Mutations in a nanobody against a HEAT repeat-containing protein

The target is a HEAT repeat-containing protein from Parasphingorhabdus halotolerans.

Target sequence: MLDLMMSDSFENRLSGGHPNSLGDTLNVVDDILADQEKLTELIECYDSSDEVVRLRTSNALKRVQLARPSWLLRWTDHLLENIAQIDQASTQWTLAQIFRKMKPDLTDSQYDRAVTILLSNLKHSNDWIVLTQTMETLSSWATRDDGLQKQLKPLLHKHGKDERRSVRNKAEKMLVKLI

Starting nanobody, the first parent, with residues numbered sequentially along the chain: QVQLQESGGGLVAAGGSLRLSCAASGNVFSIYLMGWYRQAPGKERELVASIDSRGSTYYADSVKGRFTISRDNAKNTVYLAMASLKPEDTAVYYCAARDDDSKHFIPEDLEFLQYWGQGTQVTVSS

The predicted pose of the binder on its target:
Amino acid sequence: MLDLMMSDSFENRLSGGHPNSLGDTLNVVDDILADQEKLTELIECYDSSDEVVRLRTSNALKRVQLARPSWLLRWTDHLLENIAQIDQASTQWTLAQIFRKMKPDLTDSQYDRAVTILLSNLKHSNDWIVLTQTMETLSSWATRDDGLQKQLKPLLHKHGKDERRSVRNKAEKMLVKLI
Amino acid sequence: QVQLQESGGGLVAAGGSLRLSCAASGNVFSIYLMGWYRQAPGKERELVASIDSRGSTYYADSVKGRFTISRDNAKNTVYLAMASLKPEDTAVYYCAARDDDSKHFIPEDLEFLQYWGQGTQVTVSS
């Protein structure tokens, strides 16, 4: 029975248990770090109908990026075109974090697409983690992008009036950074 | 703006009990989640237990049935009652908290905890 563990899918391993736990996420990451080809199976877990599987997929993907940032580069267009369409806060804040680290490797076209996605998330999300992470990424990029800065500043002023301290404080800090 | 202060740590024999307290002070009006995390020497910090402002609790498997988290919202204080202590429970115990709810937050993932205490040592002798 234990000898069949290699056949258990990542989707099954990332499902179940208490929804607030990591489940088997850390072992999935270890398996990917031992065999780069398994990253494809992780990325495919975003197709799951189970939001807990997708949440743990995002957690695992960030851990893989931390250890092996170059391994995500081949997935950049997939992240921009397909994963960005997922209507889940943990996916959206994770993309803000992933693109922040990827910035040096983005083409001009990929950068423009990422900016469009992140501006849309900043305009439409109510989740405080999406808002704060997205403001951080866009503000970092806007220091060298006057066009983005012009689009971003009104959104930062809007979020500077949010009733949630985490959102308001982040927006205020980002406005100071862009002076 | 928010300070967390732990108390109640110390030395205890295996099988014994301790009760930790963590009081939040400062601008505390929006604290949603509070929890206990621990770090043993040479290991990563890990979740022990968490409790949200509505009283919903979550426990690490290693402490289920032995530890109880509770919360007094009026005092902005969280408690950890620890029973049947084992030498492997020896660690620095940290209180942590965050504002605002998110449906997709995982307490075992420490990334978005906003406030941390300085820690209190718990040592369980054989």
């Amino acid at each position: 029975m234990l000898d069949l563990m290699m056949s258990d899918s990542f989707e099954n391993r990332l499902s179940g248990g208490h929804p607030n736990s990591l489940g088997d996420t850390l072992n999935v990451v270890d398996d990917i770090l031992a065999d780069q080809e398994k990253l494809t199976e992780l990325i495919e877990c975003y197709d799951s109908s189970d939001e807990v599987v997708r949440l743990r997929t995002s957690n695992a993907l960030k851990r893989v990026q931390l250890a092996r940032p170059s391994w995500l580069l081949r997935w950049t267009d997939h992240l921009l075109e397909n994963i960005a369409q997922i209507d889940q806060a943990s996916t959206q804040w994770t993309l803000a974090q992933i693109f922040r680290k990827m910035k040096p490797d983005l083409t001009d076209s990929q950068y423009d697409r990422a900016v469009t996605i992140l501006l849309s998330n900043l305009k439409h999300s109510n989740d405080w983690i999406v808002l704060t992470q997205t403001m951080e990424t866009l503000s970092s990029w806007a220091t060298r992008d006057d066009g983005l800065q012009k689009q971003l500043k009104p959104l930062l002023h809007k979020h500077g009036k949010d009733e949630r301290r985490s959102v308001r404080n982040k927006a205020e800090k980002m406005l100071v950074k862009l002076i | 703006q928010v300070q967390l202060q732990e108390s109640g740590g110390g030395l205890v024999a295996a099988g014994g009990s301790l009760r930790l307290s963590c009081a939040a002070s400062g601008n505390v009006f929006s604290i949603y989640l509070m929890g206990w995390y621990r770090q043993a020497p040479g290991k990563e910090r890990e979740l022990v237990a968490s409790i949200d402002s509505r009283g919903s609790t979550y426990y690490a498997d290693s402490v289920k049935g032995r530890f109880t988290i509770s919360r007094d919202n009026a005092k902005n204080t969280v408690y950890l009652a620890m029973a049947s202590l084992k030498p492997e429970d020896t660690a620095v115990y940290y209180c942590a908290a965050r504002d605002d709810d998110s449906k997709h937050f995982i307490p075992e993932d420490l990334e978005f905890l906003q406030y941390w205490g300085q820690g209190t040592q718990v040592t369980v002798s054989s």

The structures here are computed models, and every statement about binding rests on calculation, not on laboratory measurement.

The first round examined H104L, in the nanobody's CDR3 loop. Binding to the target was predicted to be strongly diminished by it. In the parent, H104 packed against the target's A89 and W93. The model could not place L104 with confidence, so those contacts had no dependable replacement. Leucine is greasy enough for a partly nonpolar surface, so the contacts alone do not explain so large a loss. The parent was kept.

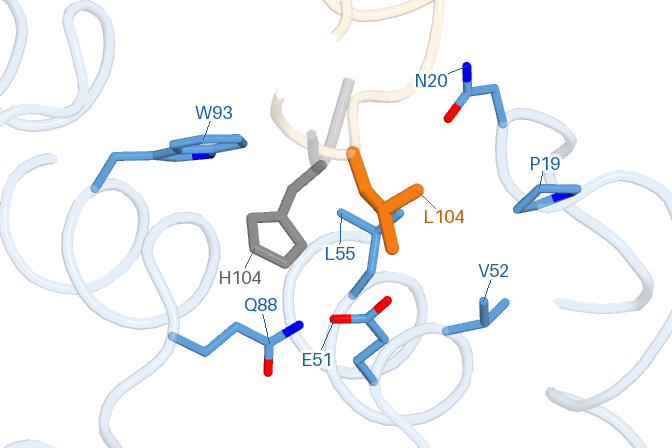
H104L, with the old side chain in gray, the new one in orange and the target's P19, E51, L55 and W93 among the residues in blue. Throughout, dashed lines are the polar contacts of just the one model drawn; the text goes by what most predictions agree on, which may be fewer bonds.

With H104L and P107L made together, binding was predicted to improve greatly. L104 now had a definite place, packed against the target's P19, E51 and L55. L107 kept the packing of P107 on the target's N20 and added a hydrogen bond between the two backbones. Proline constrains a backbone, so its removal may have let the loop settle into this pairing. Elsewhere, the binder's D101 gained a salt bridge with the target's R164, while N27 and S30 lost hydrogen bonds to R165. Since H104L alone had done badly, P107L made the difference in the presence of L104, though it was never tried by itself. Both mutations were carried forward.

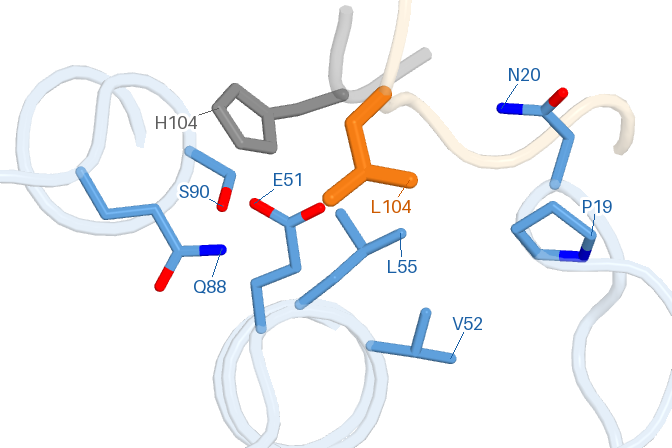
H104L as modelled together with P107L, beside the target's P19, E51, V52 and L55.

The next round tried Q114H, near the end of CDR3, and the predicted affinity was at parity with the parent. Q114 had packed on the target's W128, and H114 did the same. The salt bridge between the binder's D101 and the target's R164 disappeared, with no clear predicted cost. Both side chains are polar and of moderate size, which may be why they were interchangeable here. The parent stayed as it was.

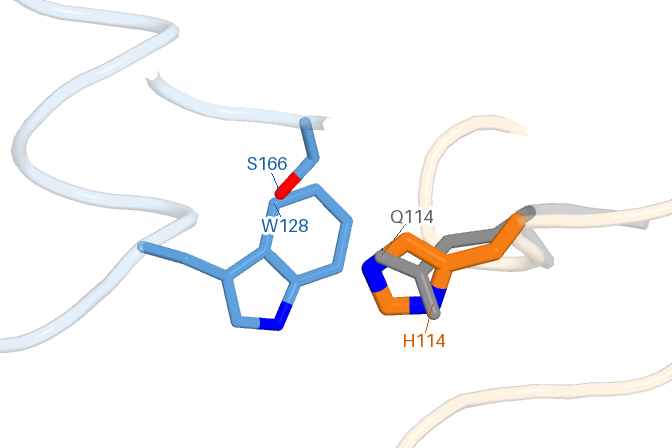
Q114H, shown with the target's W128 and S166.

The following round combined D101E, L104T and Y115R, all in CDR3. With all three in the binder, the complex was expected to be much less stable. E101 lost D101's packing on the target's W128 and its salt bridge with R164. T104 made only faint contact where L104 had packed firmly, and R115 brought a positive charge close to the target's R165, which is also positive. Threonine's smaller, more polar side chain and the repulsion between like charges are both plausible causes, but the round cannot divide the blame. None of the three was kept.

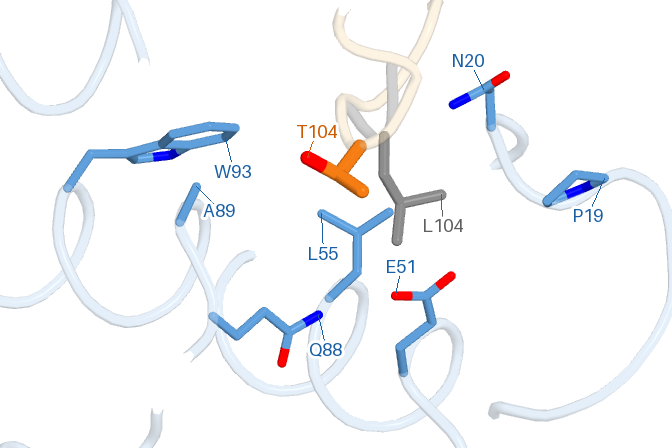
L104T, shown with the target's P19, E51, L55 and W93.

F112W, scored against the target, gave no clear change in predicted affinity. In the parent, F112 packed on the target's W93 and I129. W112 kept both contacts and added Q133. One large aromatic ring replaced another, which probably explains why the site accepted the swap. The parent kept its phenylalanine.

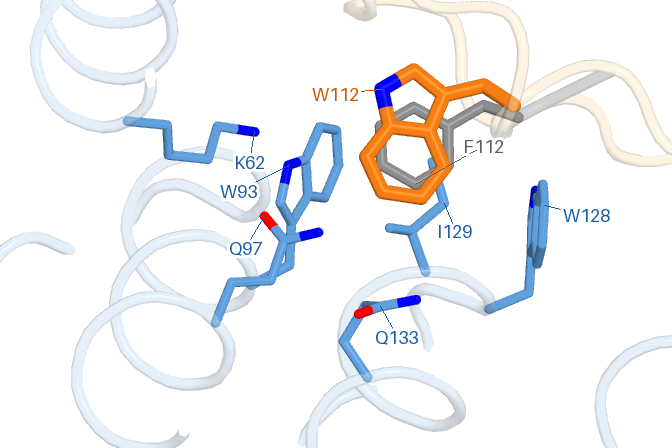
F112W, shown with the target's W93, W128, I129 and Q133.

The pair F105H and F112D was examined next, and binding was predicted to be strongly diminished by it. H105 preserved what F105 had done, a backbone hydrogen bond to the target's N20 and packing on W93. D112 still touched I129 but lost W93. A charged acid is a poor match for a tryptophan and an isoleucine, so F112D is the likelier culprit, although the two mutations were not separated. Both were dropped.

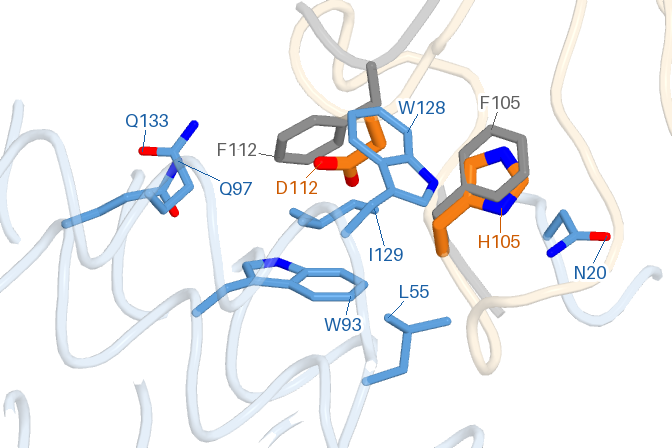
F105H and F112D, shown with the target's N20, W93, I129 and Q133.

With S102T, L104H and L107V, binding was predicted to weaken. T102 kept S102's hydrogen bond to the target's D127 and also packed on D127 and W93. V107 kept both the backbone pairing with N20 and the packing on it. The clearest loss was at position 104, where H104 bonded to and packed on the target's E51 but gave up P19 and L55. One polar contact may not have repaid the lost nonpolar packing, though the three mutations were tested only together. The parent was retained.

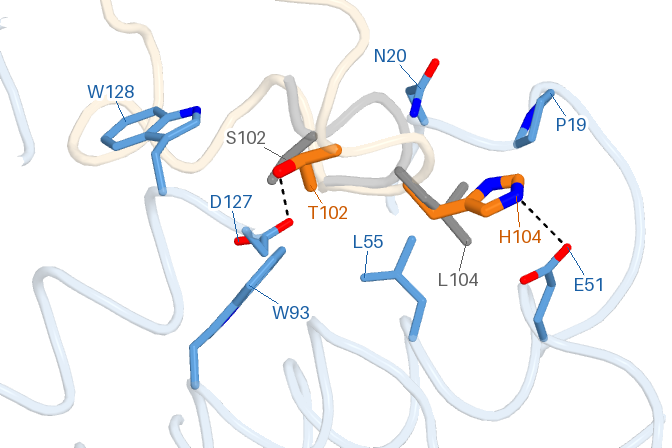
L104H and S102T, shown with the target's E51, L55, W93 and D127.

Another trio, L104W, I106L and L107I, left predicted affinity at parity. W104 gave up P19 but spread over the target's E51, L55, Q88, A89, S90 and W93. L106 exchanged I106's contact with L22 for N20 and S21, while keeping L55 and N59. I107 held N20 just as L107 had. Elsewhere, the binder's D99 gained a salt bridge with the target's R165 as D101 lost its bridge with R164. All three positions stayed hydrophobic, which may be why the total held, although offsetting effects cannot be excluded. The parent did not change.

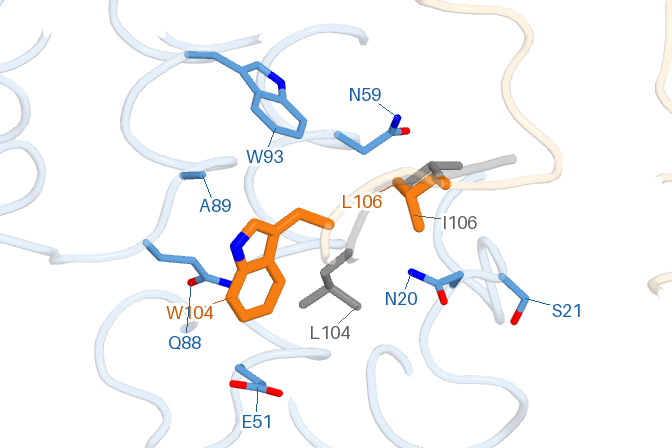
L104W and I106L, shown with the target's N20, E51, N59 and W93.

S102T and L104V came next. With both in the binder, the complex was expected to be less stable. T102 lost the hydrogen bond to the target's D127 and packed on W93 and I129 instead. V104 reached only L55, missing the P19 and E51 that L104 had covered. Valine is shorter than leucine and may have underfilled the site, but S102T could have contributed. Neither mutation was kept.

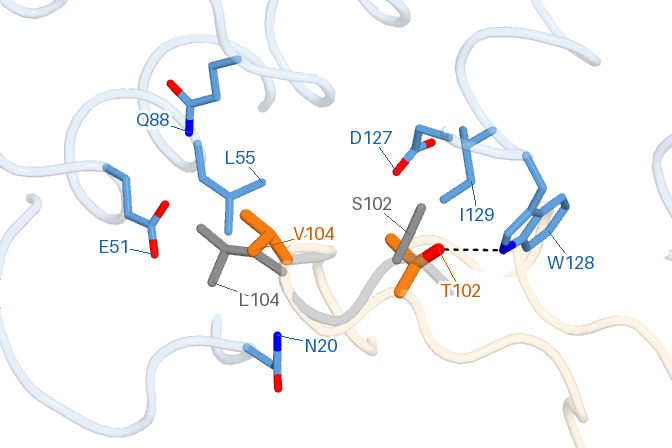
L104V and S102T, shown with the target's E51, L55, D127 and I129.

E108W with F112I, scored against the target, gave a large predicted loss in affinity. W108 kept E108's packing on L22 and gained a side-chain hydrogen bond to the backbone of the target's N20, plus a backbone hydrogen bond to N59. I112 kept I129 and picked up W128, but lost W93. The whole binder also shifted in the model, so contacts changed well away from the mutations. Isoleucine has no aromatic ring to offer W93, which may have mattered, but the shift prevents a clean explanation. The parent was kept.

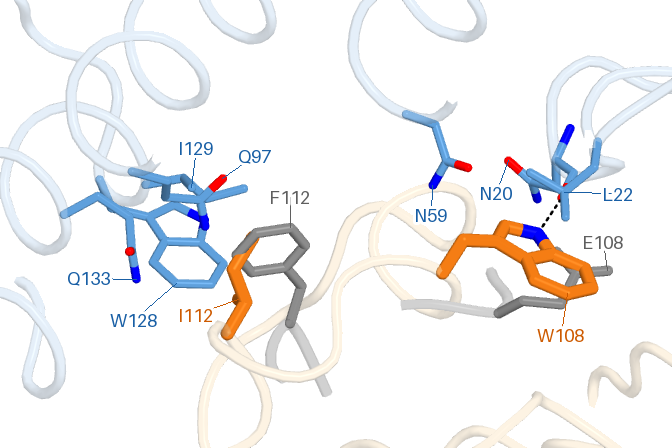
F112I and E108W, shown with the target's N20, L22, W128 and I129.

The next round examined D101V and D109Y, and binding was predicted to be strongly diminished by them. V101 had no steady contact, whereas D101 had packed on the target's W128 and paired with R164. Y109 kept D109's hydrogen bond to N59 and packed on it as well. Valine has no charge with which to hold R164, yet Q114H had lost the same salt bridge at no clear cost. The contacts therefore do not fully account for the size of this drop. Both mutations were discarded.

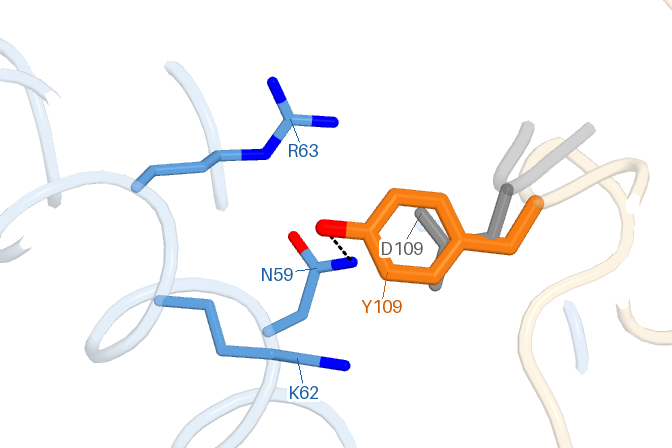
D109Y, shown with the target's N59, K62 and R63.

With L104I alone, binding was predicted to weaken. I104 packed on the target's E51, V52 and L55, so it gained V52 but lost P19. Isoleucine is as greasy as leucine and about the same size, but it branches differently. That suggests shape matters here as well as polarity. L104 remained in the parent.

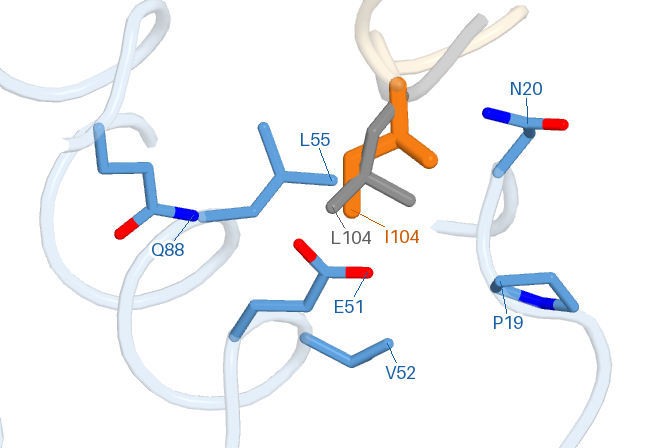
L104I, shown with the target's P19, E51, V52 and L55.

R98M, at the start of CDR3, was tried by itself, and the result was a predicted gain in affinity. Both R98 and M98 packed on the target's W128. Around the new residue, the binder's N27 and D100 gained backbone hydrogen bonds to R165 and W128, and D99 formed a salt bridge with R165, while D101 lost its bridge with R164. An uncharged, flexible methionine may suit the face of a tryptophan better than a charged arginine. M98 joined L104 and L107 in the parent.

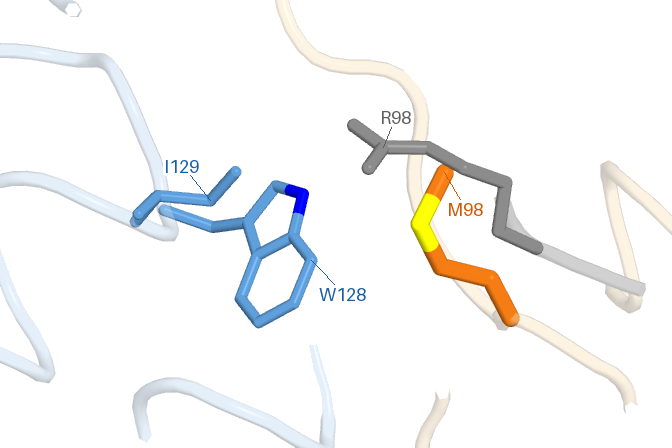
R98M, shown with the target's W128 and I129.

If the binder acquired I106F, the complex was expected to be much less stable. F106 kept every contact I106 had made, with the target's L22, L55, R56 and N59, and added S21. The losses lay elsewhere: the D99 salt bridge with R165 and the backbone hydrogen bonds from N27 and D100. Phenylalanine is bulkier, and may have fitted only by disturbing the rest of the interface. I106 was kept.

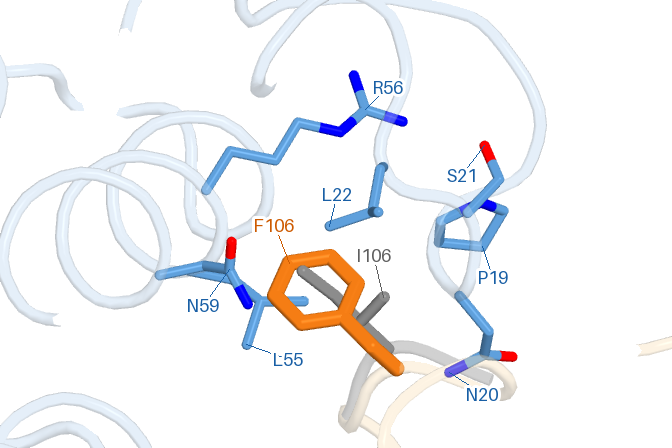
I106F, shown with the target's L22, L55, R56 and N59.

M98Y, D100F and D109W, scored together against the target, gave a large predicted loss in affinity. None of the three new side chains could be placed reliably. The parent's M98 had packed on the target's W128, and D100 had touched W128 and R164 and bonded to S166, while D109 made only slight contact with N59. Phenylalanine cannot replace aspartate's polar bonding, a plausible part of the loss, but the three effects cannot be separated. The parent was unchanged.

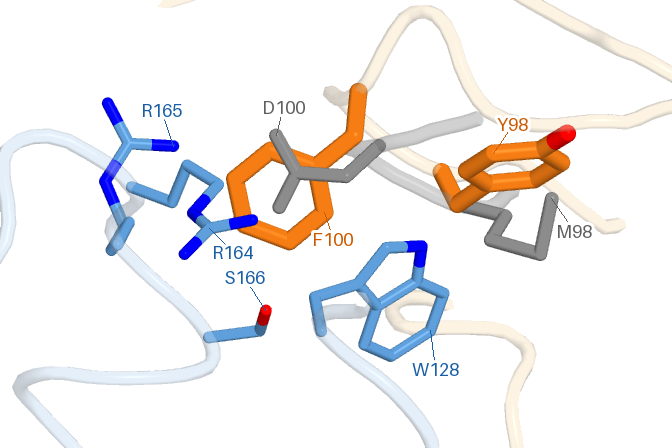
D100F and M98Y, shown with the target's W128, R164, R165 and S166.

The next round examined D101E, S102P and Q114H together, and binding was predicted to be enhanced. E101 barely met the target's W128 and lost D101's backbone hydrogen bond to it. P102 gave up S102's hydrogen bond to D127 but packed on both W128 and I129, and H114 stayed on W128. Elsewhere, the binder's S30 regained its hydrogen bond to R165, and D100's side chain bonded to the backbones of R165 and S166. Nonpolar proline may suit the W128 and I129 surface better than serine, but no single mutation can claim the gain. All three were carried forward.

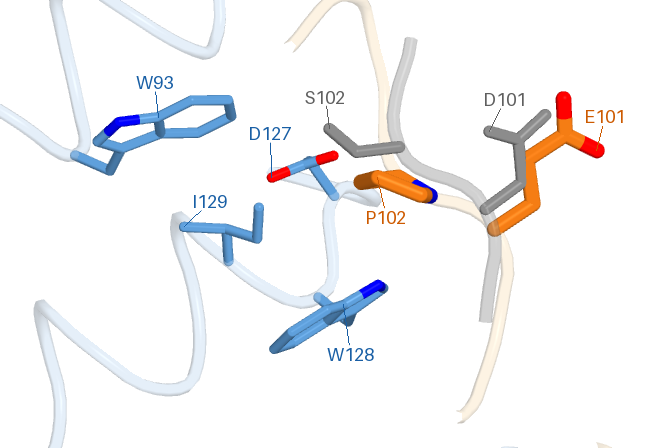
S102P and D101E, shown with the target's W93, D127, W128 and I129.

That design was the best of the series, with binding predicted to be far stronger than the starting nanobody's. It carries R98M, D101E, S102P, H104L, P107L and Q114H: QVQLQESGGGLVAAGGSLRLSCAASGNVFSIYLMGWYRQAPGKERELVASIDSRGSTYYADSVKGRFTISRDNAKNTVYLAMASLKPEDTAVYYCAAMDDEPKLFILEDLEFLHYWGQGTQVTVSS

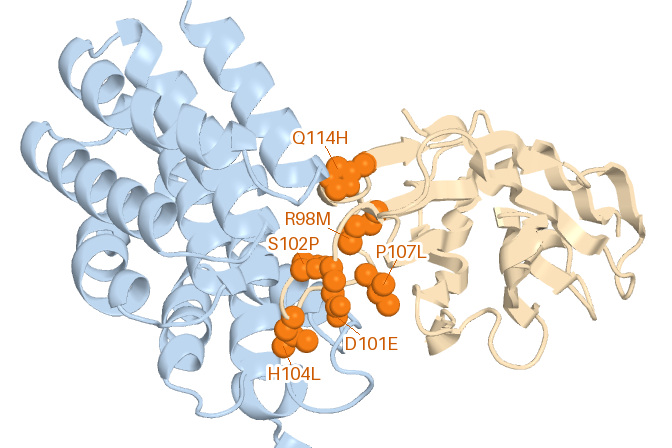
The whole complex, with the target in pale blue, the binder in pale orange, and the side chains that differ from the start as orange spheres.

For this target, the predictions favor a CDR3 loop that is greasy in the middle and acidic where it meets arginine. Position 104 should fill the site around the target's P19, E51, V52 and L55. Leucine did this best, and tryptophan held level within a trio. Isoleucine alone was worse, and threonine, histidine and valine appeared only in losing combinations. Position 107 favors leucine over proline when L104 is present, with a backbone pairing to N20. Position 106 favors isoleucine; phenylalanine was much worse, while leucine was tolerated in company.

Position 112 wants an aromatic ring against W93 and I129. Phenylalanine and tryptophan were equivalent, whereas aspartate and isoleucine appeared in losing pairs. At position 98, uncharged methionine was favored over arginine against W128. Position 114 accepted glutamine or histidine. Proline at 102 came with a gain, but only in company, and glutamate at 101 appeared in both a losing trio and a winning one, so its own effect is unknown.

Acids at 99 and 100 are worth keeping, since in the best model they engage R165 and the R164 to S166 stretch. E111, which pairs with K62, was never varied. The things to avoid are small or polar side chains at 104, extra bulk at 106, loss of the ring at 112 and, more tentatively, a positive charge at 115 beside R165.